# Questions at the interface of a nanobody and uL23

The target is uL23, a protein of the large ribosomal subunit. The site combines helices near both ends and the middle of its chain with nearby strands and loops.

Target sequence: MEARDILRKPIVTEKTMALLEDNKYSFLVDIKANKSEIKKAVEQIFKVKVEKVNTLIVKGKPKRVRNSVGRTSDVKKAIVKLREGDKIELFEGI

Starting nanobody: EVQLVESGGGLVQAGGSLRLSCVASGITVEDGPMAWYRQPPGNERDWVATIWDDVPFYADSVKGRFTVSRDNAKNTLYLQMNSLEPEDTATYYCWDYWNKIWGQGTLVTVSS

Co-folded model of the target and the binder:
Amino acid sequence: MEARDILRKPIVTEKTMALLEDNKYSFLVDIKANKSEIKKAVEQIFKVKVEKVNTLIVKGKPKRVRNSVGRTSDVKKAIVKLREGDKIELFEGI
Amino acid sequence: EVQLVESGGGLVQAGGSLRLSCVASGITVEDGPMAWYRQPPGNERDWVATIWDDVPFYADSVKGRFTVSRDNAKNTLYLQMNSLEPEDTATYYCWDYWNKIWGQGTLVTVSS
Repeated sequence: MEARDILRKPIVTEKTMALLEDNKYSFLVDIKANKSEIKKAVEQIFKVKVEKVNTLIVKGKPKRVRNSVGRTSDVKKAIVKLREGDKIELFEGI
Repeated sequence: EVQLVESGGGLVQAGGSLRLSCVASGITVEDGPMAWYRQPPGNERDWVATIWDDVPFYADSVKGRFTVSRDNAKNTLYLQMNSLEPEDTATYYCWDYWNKIWGQGTLVTVSS
């Protein structure tokens, strides 16, 4: 699985921004991606060393689309801890 | 062939504005992360701004003065630079994280 297929988007909330103090970065990732694949993707894209990956699956929710009911997709969130001294610049200044 | 081509650089006086463009060809611009970097004369390339999923991110040195945006219909990344300072003098490059491609750069010179 390619790195671009694994890393979907950054997760930017008050809670995830507080985690930056602990050198932890939060991403929405492909639900099929395992921790090893997520680690490699982050390291390849951002040229950093990853110490630890934690993941969480969030179940999809019902939603109404026109006159029917569907569901949002399940999503996987990853919290990635970088080696001390490494950072991902794009989170600077949020 | 995949290319990024920057344009819009030039000479401007301090306090002025410029708008840079980065046109992608050979690929469809996606909602993946794209960035602007700059290389001041005799220095290393520094990160300036990134846009990912329409969320902009800025280096502290340019926050409030620069605006990054993307027009997917035109396959183009923009950098609006306001309140320019001599320290902003650099060659500005666009970068596509997914394809790992740099543009050729466009020179911005800010005179005092």

Residues are numbered sequentially along each chain, not by an antibody scheme. All structures and binding outcomes here are computed, and none is measured. Each mutant is made from and compared with the current lead, initially the starting nanobody.

## Mutant 1

What does T50->I do to a CDR2 position that rests against target L90?

Predicted binding is greatly reduced, and no reliable pose emerges. The larger, hydroxyl-free isoleucine may not suit the space beside that leucine.

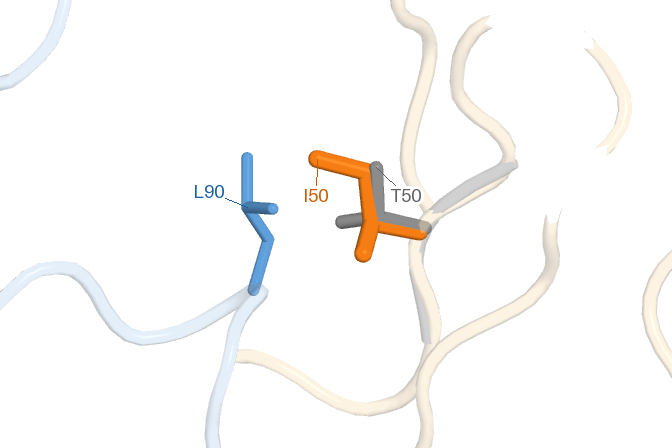
T50->I is overlaid on the earlier pose, with the old side chain gray, the new one orange and target L90 blue. The close-ups each come from a single predicted structure, whose polar contacts are dashed; the discussion ignores those that don't recur across predictions.

## Mutant 2

Binder F57 packs against target P10, V12, L90 and I94, while Y58 grazes target E92 and G93, and K100 grazes target Q44 and I45. What follows from F57->V + Y58->D + K100->L?

Predicted affinity falls steeply, leaving no dependable pose. Losing two CDR2 rings is a plausible cause, but the three mutations cannot be separated.

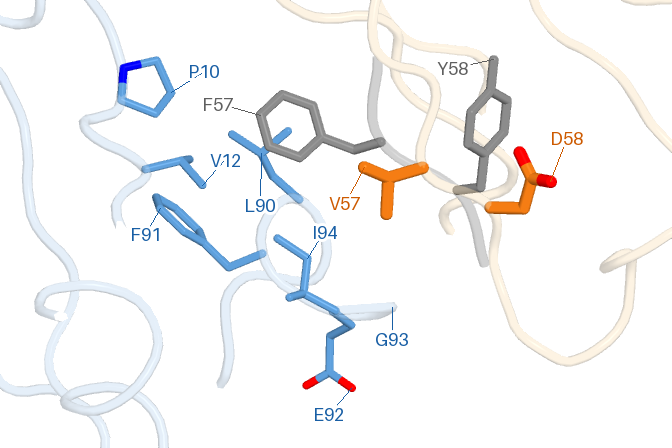
F57->V + Y58->D appears beside target P10, V12, L90, E92, G93 and I94.

## Mutant 3

How does F57->L fare alone, replacing the ring that touches target P10, V12, L90 and I94?

Predicted binding is much reduced, and the nanobody's placement becomes uncertain. Leucine is hydrophobic too, but in this background it may cover too little of the patch.

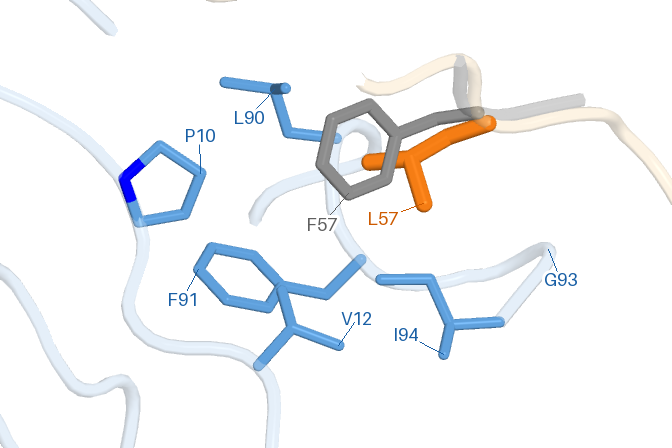
F57->L is shown with target P10, V12, L90 and I94.

## Mutant 4

In CDR2, W52 contacts target L7, R8, K9, P10, F27, F46 and L90, and hydrogen-bonds to the R8 backbone. What happens with W52->Y?

Predicted affinity falls sharply. No convincing complex forms, probably because tyrosine's single ring cannot fill the space the indole occupies.

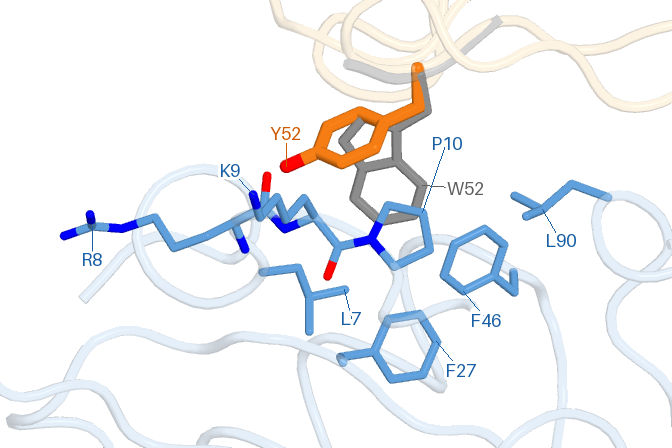
W52->Y is laid onto the earlier pose among target L7 to P10, F27, F46 and L90.

## Mutant 5

P33 in CDR1 has no steady partner, while W98 in CDR3 touches target R4, L7 and I45. What comes of P33->F + W98->Y?

Predicted binding is improved, and this becomes the current lead. F33 reaches target I45, F46 and L90, while Y98 meets target A3, R4 and I45 and hydrogen-bonds to the L7 backbone. Binder V55 gains target P10, though T50 and W52 lose target L90 and Y97 loses target F46. The added hydrophobic packing at 33 may explain the gain, but neither mutation is tested alone.

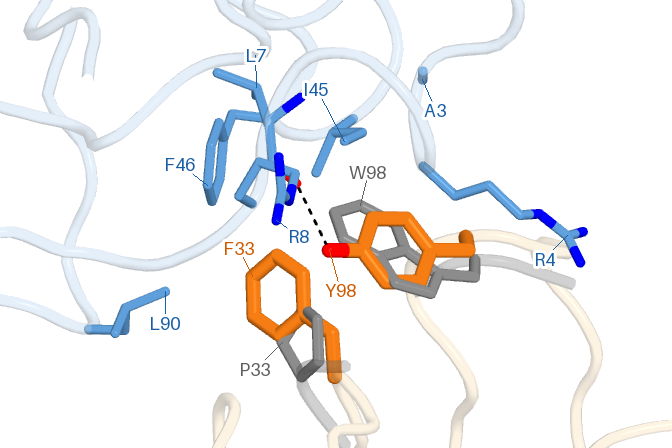
P33->F + W98->Y is shown with target A3, R4, L7, I45, F46 and L90.

## Mutant 6

In CDR2, V55 touches target P10 and P56 has no lasting contact, while Y98 in CDR3 meets target A3, R4, I45 and the L7 backbone. What does V55->L + P56->L + Y98->W do?

Predicted affinity rises, and all three mutations are carried forward. L55 keeps target P10, L56 still has no steady partner, and W98 retains the packing without the hydrogen bond.

Framework Y37 now hydrogen-bonds to target E89, and binder T50 and W52 regain target L90. Meanwhile F33 loses target I45, W52 its bond to target R8, and D53 its packing against target K9. The interface may have settled differently, with no one mutation clearly responsible.

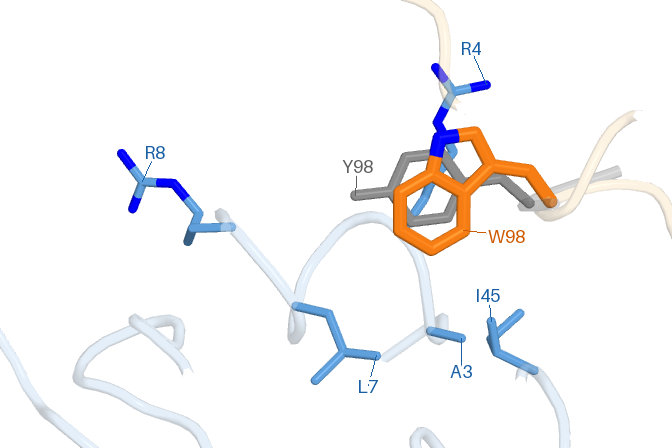
Y98->W appears beside target A3, R4, L7, R8 and I45.

## Mutant 7

Binder F57 now covers target P10, L90 and I94, and Y97 in CDR3 lies against target I45 and F46. How does F57->L + Y97->V compare?

Predicted binding is essentially unchanged, so the current lead stays. L57 shifts to target F91, G93 and I94, and V97 to target L90, which binder Y37 gains and T50 and W52 lose. This rearranged packing may compensate for the missing rings.

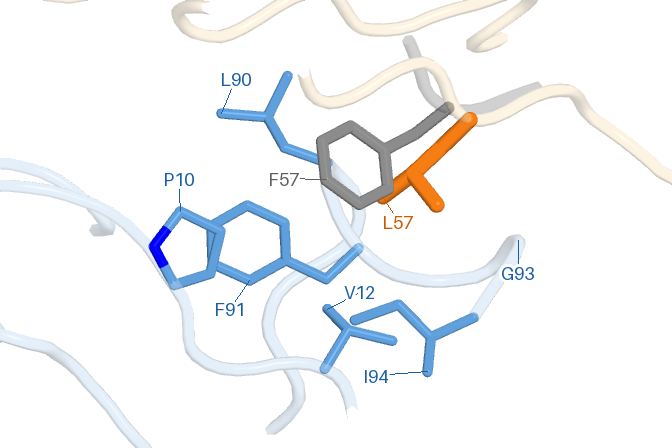
F57->L is drawn with target P10, L90, F91, G93 and I94.

## Mutant 8

What if Y97->F removes just the hydroxyl from the ring touching target I45 and F46?

There is a large fall in predicted affinity. F97 only grazes target I45, and binder Y37 loses its bond to target E89, although W52 recovers its bond to the target R8 backbone. The hydroxyl may help position the ring, but it has no evident target partner to explain so large an effect.

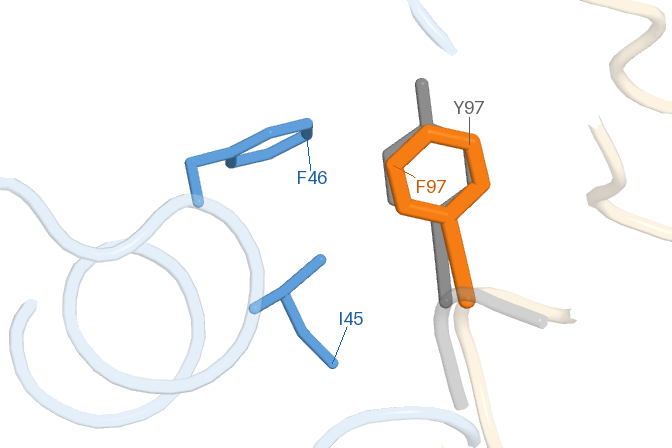
Y97->F is shown with target I45 and F46.

## Mutant 9

Binder F33, T50 and F57 all touch target L90, with F33 also on target F46 and F57 on target P10 and I94. What results from F33->W + T50->R + F57->I?

Predicted binding is strongly reduced, with no trustworthy pose. A long, charged arginine could disrupt this hydrophobic cluster, as could either of the other mutations.

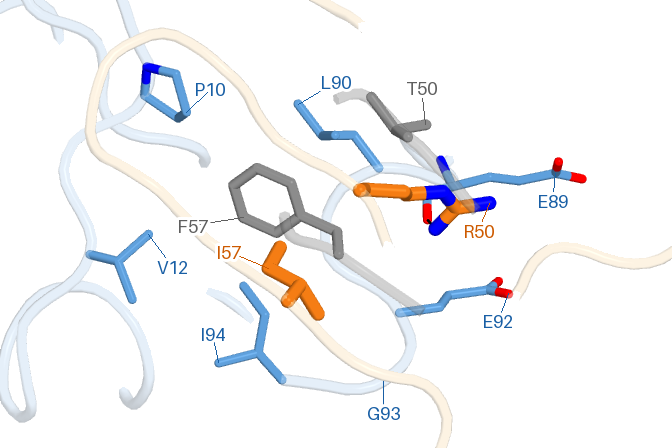
T50->R + F57->I appears with target P10, E89, L90 and I94.

## Mutant 10

How does W52->Y behave in the current lead, where the indole contacts target L7 to P10, F27 and L90?

Again predicted affinity falls steeply and the pose is unresolved. This lead already lacks the hydrogen bond to target R8, suggesting that tryptophan's size and shape are what matter.

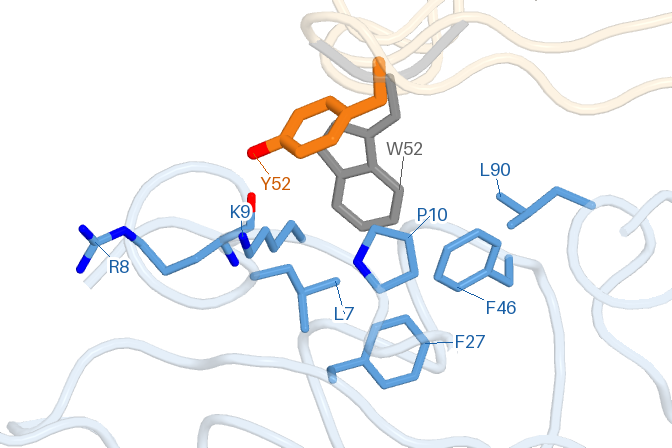
W52->Y is superimposed on the earlier pose beside target L7 to P10, F27, F46 and L90.

## Mutant 11

K100 in CDR3 only brushes target Q44, so what does K100->N do?

Predicted binding is greatly reduced, and the nanobody cannot be placed reliably. The lysine's slight contact does not explain this loss.

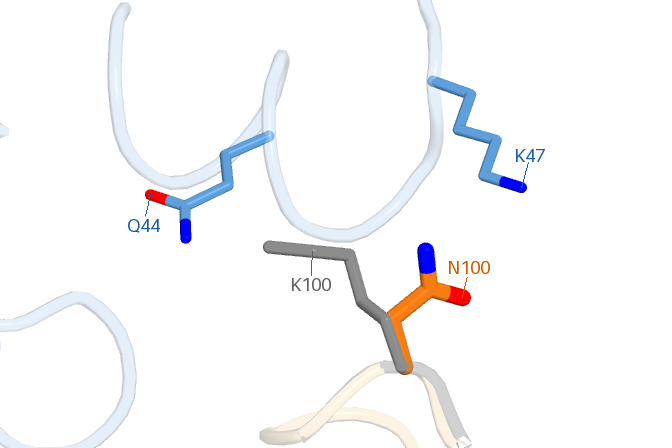
K100->N is overlaid on the earlier pose near target Q44 and K47.

## Mutant 12

In CDR2, L55 touches target P10, F57 covers target P10, L90 and I94, and Y58 skims target G93. What about L55->D + F57->P + Y58->H?

Predicted affinity falls far below that of the current lead, without a settled pose. Aspartate puts charge at a nonpolar contact and proline may distort the backbone, though their separate effects are unknown.

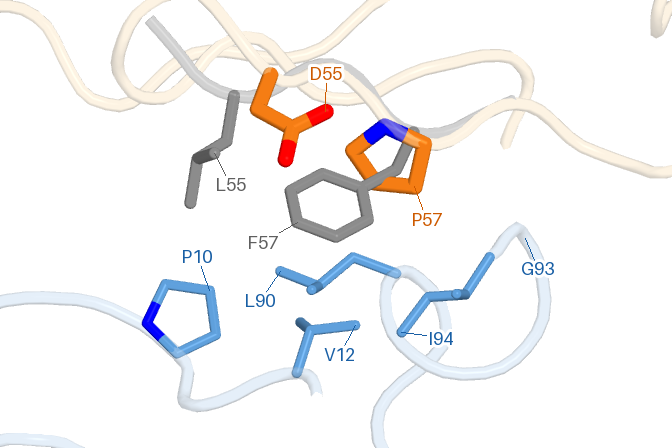
L55->D + F57->P is laid onto the earlier pose with target P10, L90 and I94.

## Mutant 13

What happens when Y97->S puts a small polar residue in place of the ring against target I45 and F46?

Predicted binding is sharply reduced, and no clear pose remains. Serine keeps a hydroxyl but probably lacks the reach and surface to cover this hydrophobic pair.

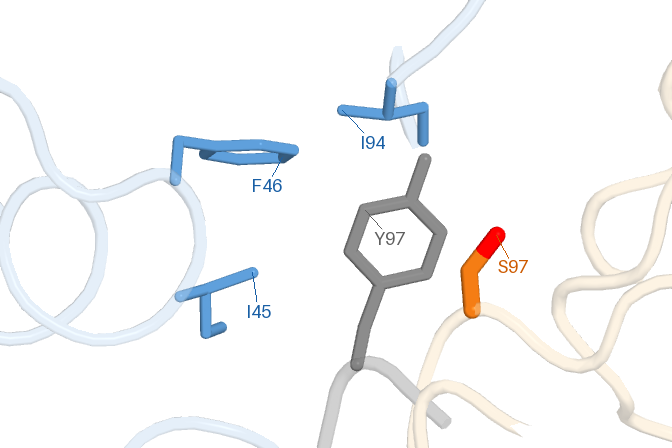
Y97->S is drawn with target I45, F46 and I94.

## Mutant 14

Binder F33 meets target F46 and L90, F57 meets target P10, L90 and I94, and W98 meets target A3, R4 and I45. How does F33->Y + F57->L + W98->I fare?

Predicted affinity falls heavily, and the binding geometry is uncertain. Altering an aromatic contact in every CDR may disturb too much packing at once.

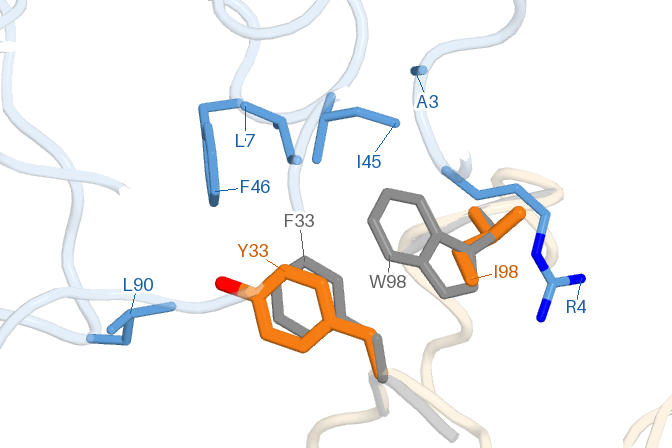
F33->Y + W98->I is overlaid on the earlier pose beside target A3, R4, I45, F46 and L90.

## Mutant 15

With binder F57 on target P10, L90 and I94, Y58 skimming target G93, and Y97 on target I45 and F46, what does F57->L + Y58->W + Y97->L bring?

Predicted binding is much reduced, with no credible pose. Mutant 7 tolerates L57, so the difference presumably lies in the bulkier W58, leucine instead of valine at 97, or both.

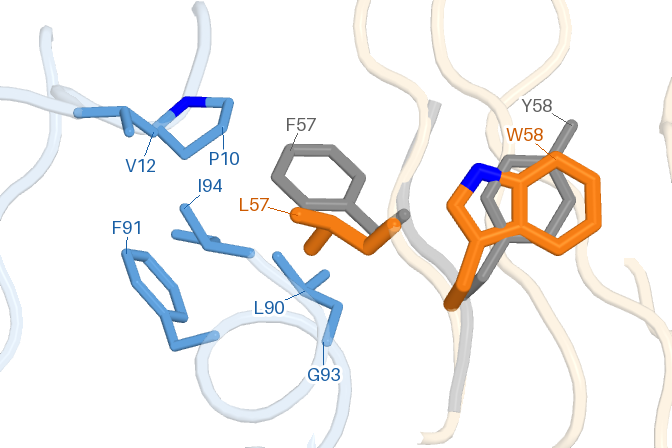
F57->L + Y58->W is placed on the earlier pose near target P10, L90, G93 and I94.

## Mutant 16

Binder T50 and F57 share target L90, and F57 also reaches target P10 and I94. What does T50->R + F57->I do with binder F33 left intact?

As in mutant 9, predicted affinity falls sharply and no firm pose emerges. The pair suffices for the loss, perhaps by crowding a charge against target L90 while removing a ring.

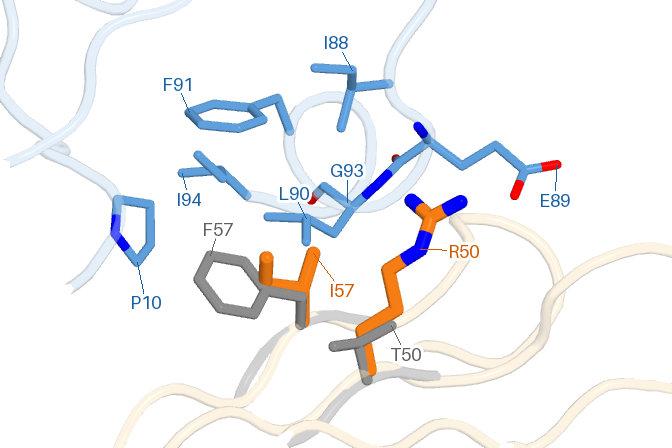
T50->R + F57->I is shown among target P10, E89, L90, F91 and I94.

## Mutant 17

What does K100->Q do at the CDR3 position that brushes target Q44?

Predicted binding is improved, making this the current lead. Q100 hydrogen-bonds to target K47 and the target I45 backbone, and binder W98 regains target L7. Glutamine is one carbon longer than asparagine, which may let its amide reach partners that N100 cannot. Removing the charge is an insufficient explanation, since both mutations do that.

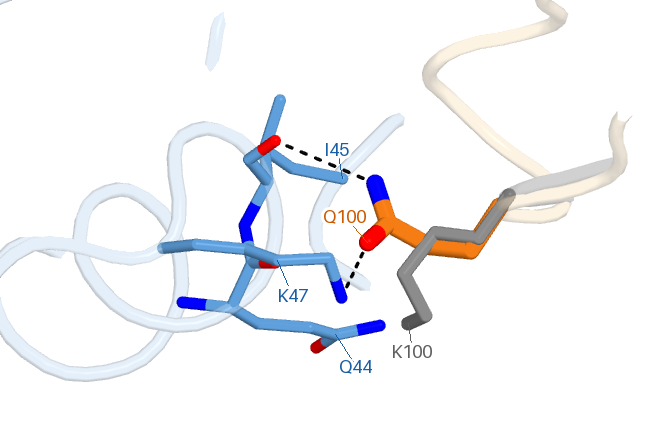
K100->Q appears with target Q44, I45 and K47.

## Mutant 18

Binder T50 touches target L90, F57 covers target P10, L90 and I94, and Y97 meets target I45 and F46. What comes of T50->F + F57->N + Y97->M?

Predicted affinity falls a long way. F50 keeps target L90, and N57 touches it too, hydrogen-bonding to the target backbone at L90 and E92 but giving up P10 and I94. M97 retains only target I45, and binder Y37 loses its bond to target E89. The new bonds and extra packing by binder D53 and L55 apparently cannot offset these losses.

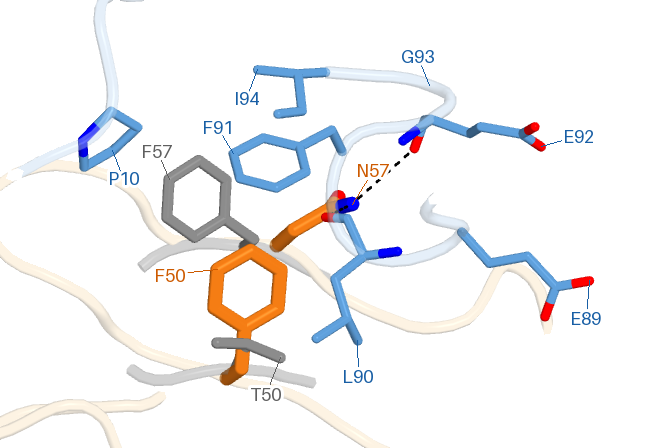
T50->F + F57->N is drawn with target P10, E89, L90, E92 and I94.

## Which design comes out ahead?

Mutant 17 is the overall best, with predicted binding greatly improved over the start and a confidently modelled interface. It carries P33->F + V55->L + P56->L + K100->Q, with position 98 back at tryptophan.

Final sequence: EVQLVESGGGLVQAGGSLRLSCVASGITVEDGFMAWYRQPPGNERDWVATIWDDLLFYADSVKGRFTVSRDNAKNTLYLQMNSLEPEDTATYYCWDYWNQIWGQGTLVTVSS

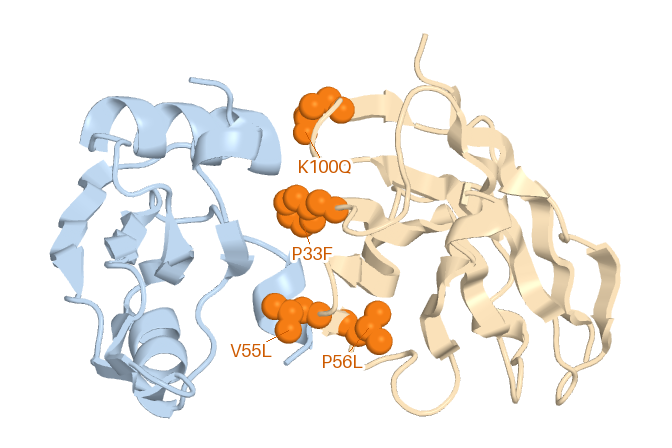
The whole complex shows the target in pale blue and the nanobody in pale orange, with side chains that differ from the start as orange spheres.

## What does this target want from a binder?

The predictions favor broad aromatic packing. Binder W52 spans target L7 to P10, F27, F46 and L90, while F57 covers target P10, L90 and I94. Binder Y97 lies on target I45 and F46, and W98 on target A3, R4, L7 and I45. Phenylalanine at binder position 33 and leucines at 55 and 56 accompany predicted gains, though none is tested alone.

Around this core, the predictions favor a small threonine at 50 and well-placed polar groups, especially Q100 reaching target K47 and the I45 backbone. The framework contributes too, with Y37, W47 and K63 engaging the target's C-terminal stretch.

They argue against tyrosine at 52, larger residues at 50, phenylalanine or serine at 97, and asparagine at 100. Replacing F57 is also best avoided, since predicted binding holds level only for F57->L + Y97->V, where the packing rearranges.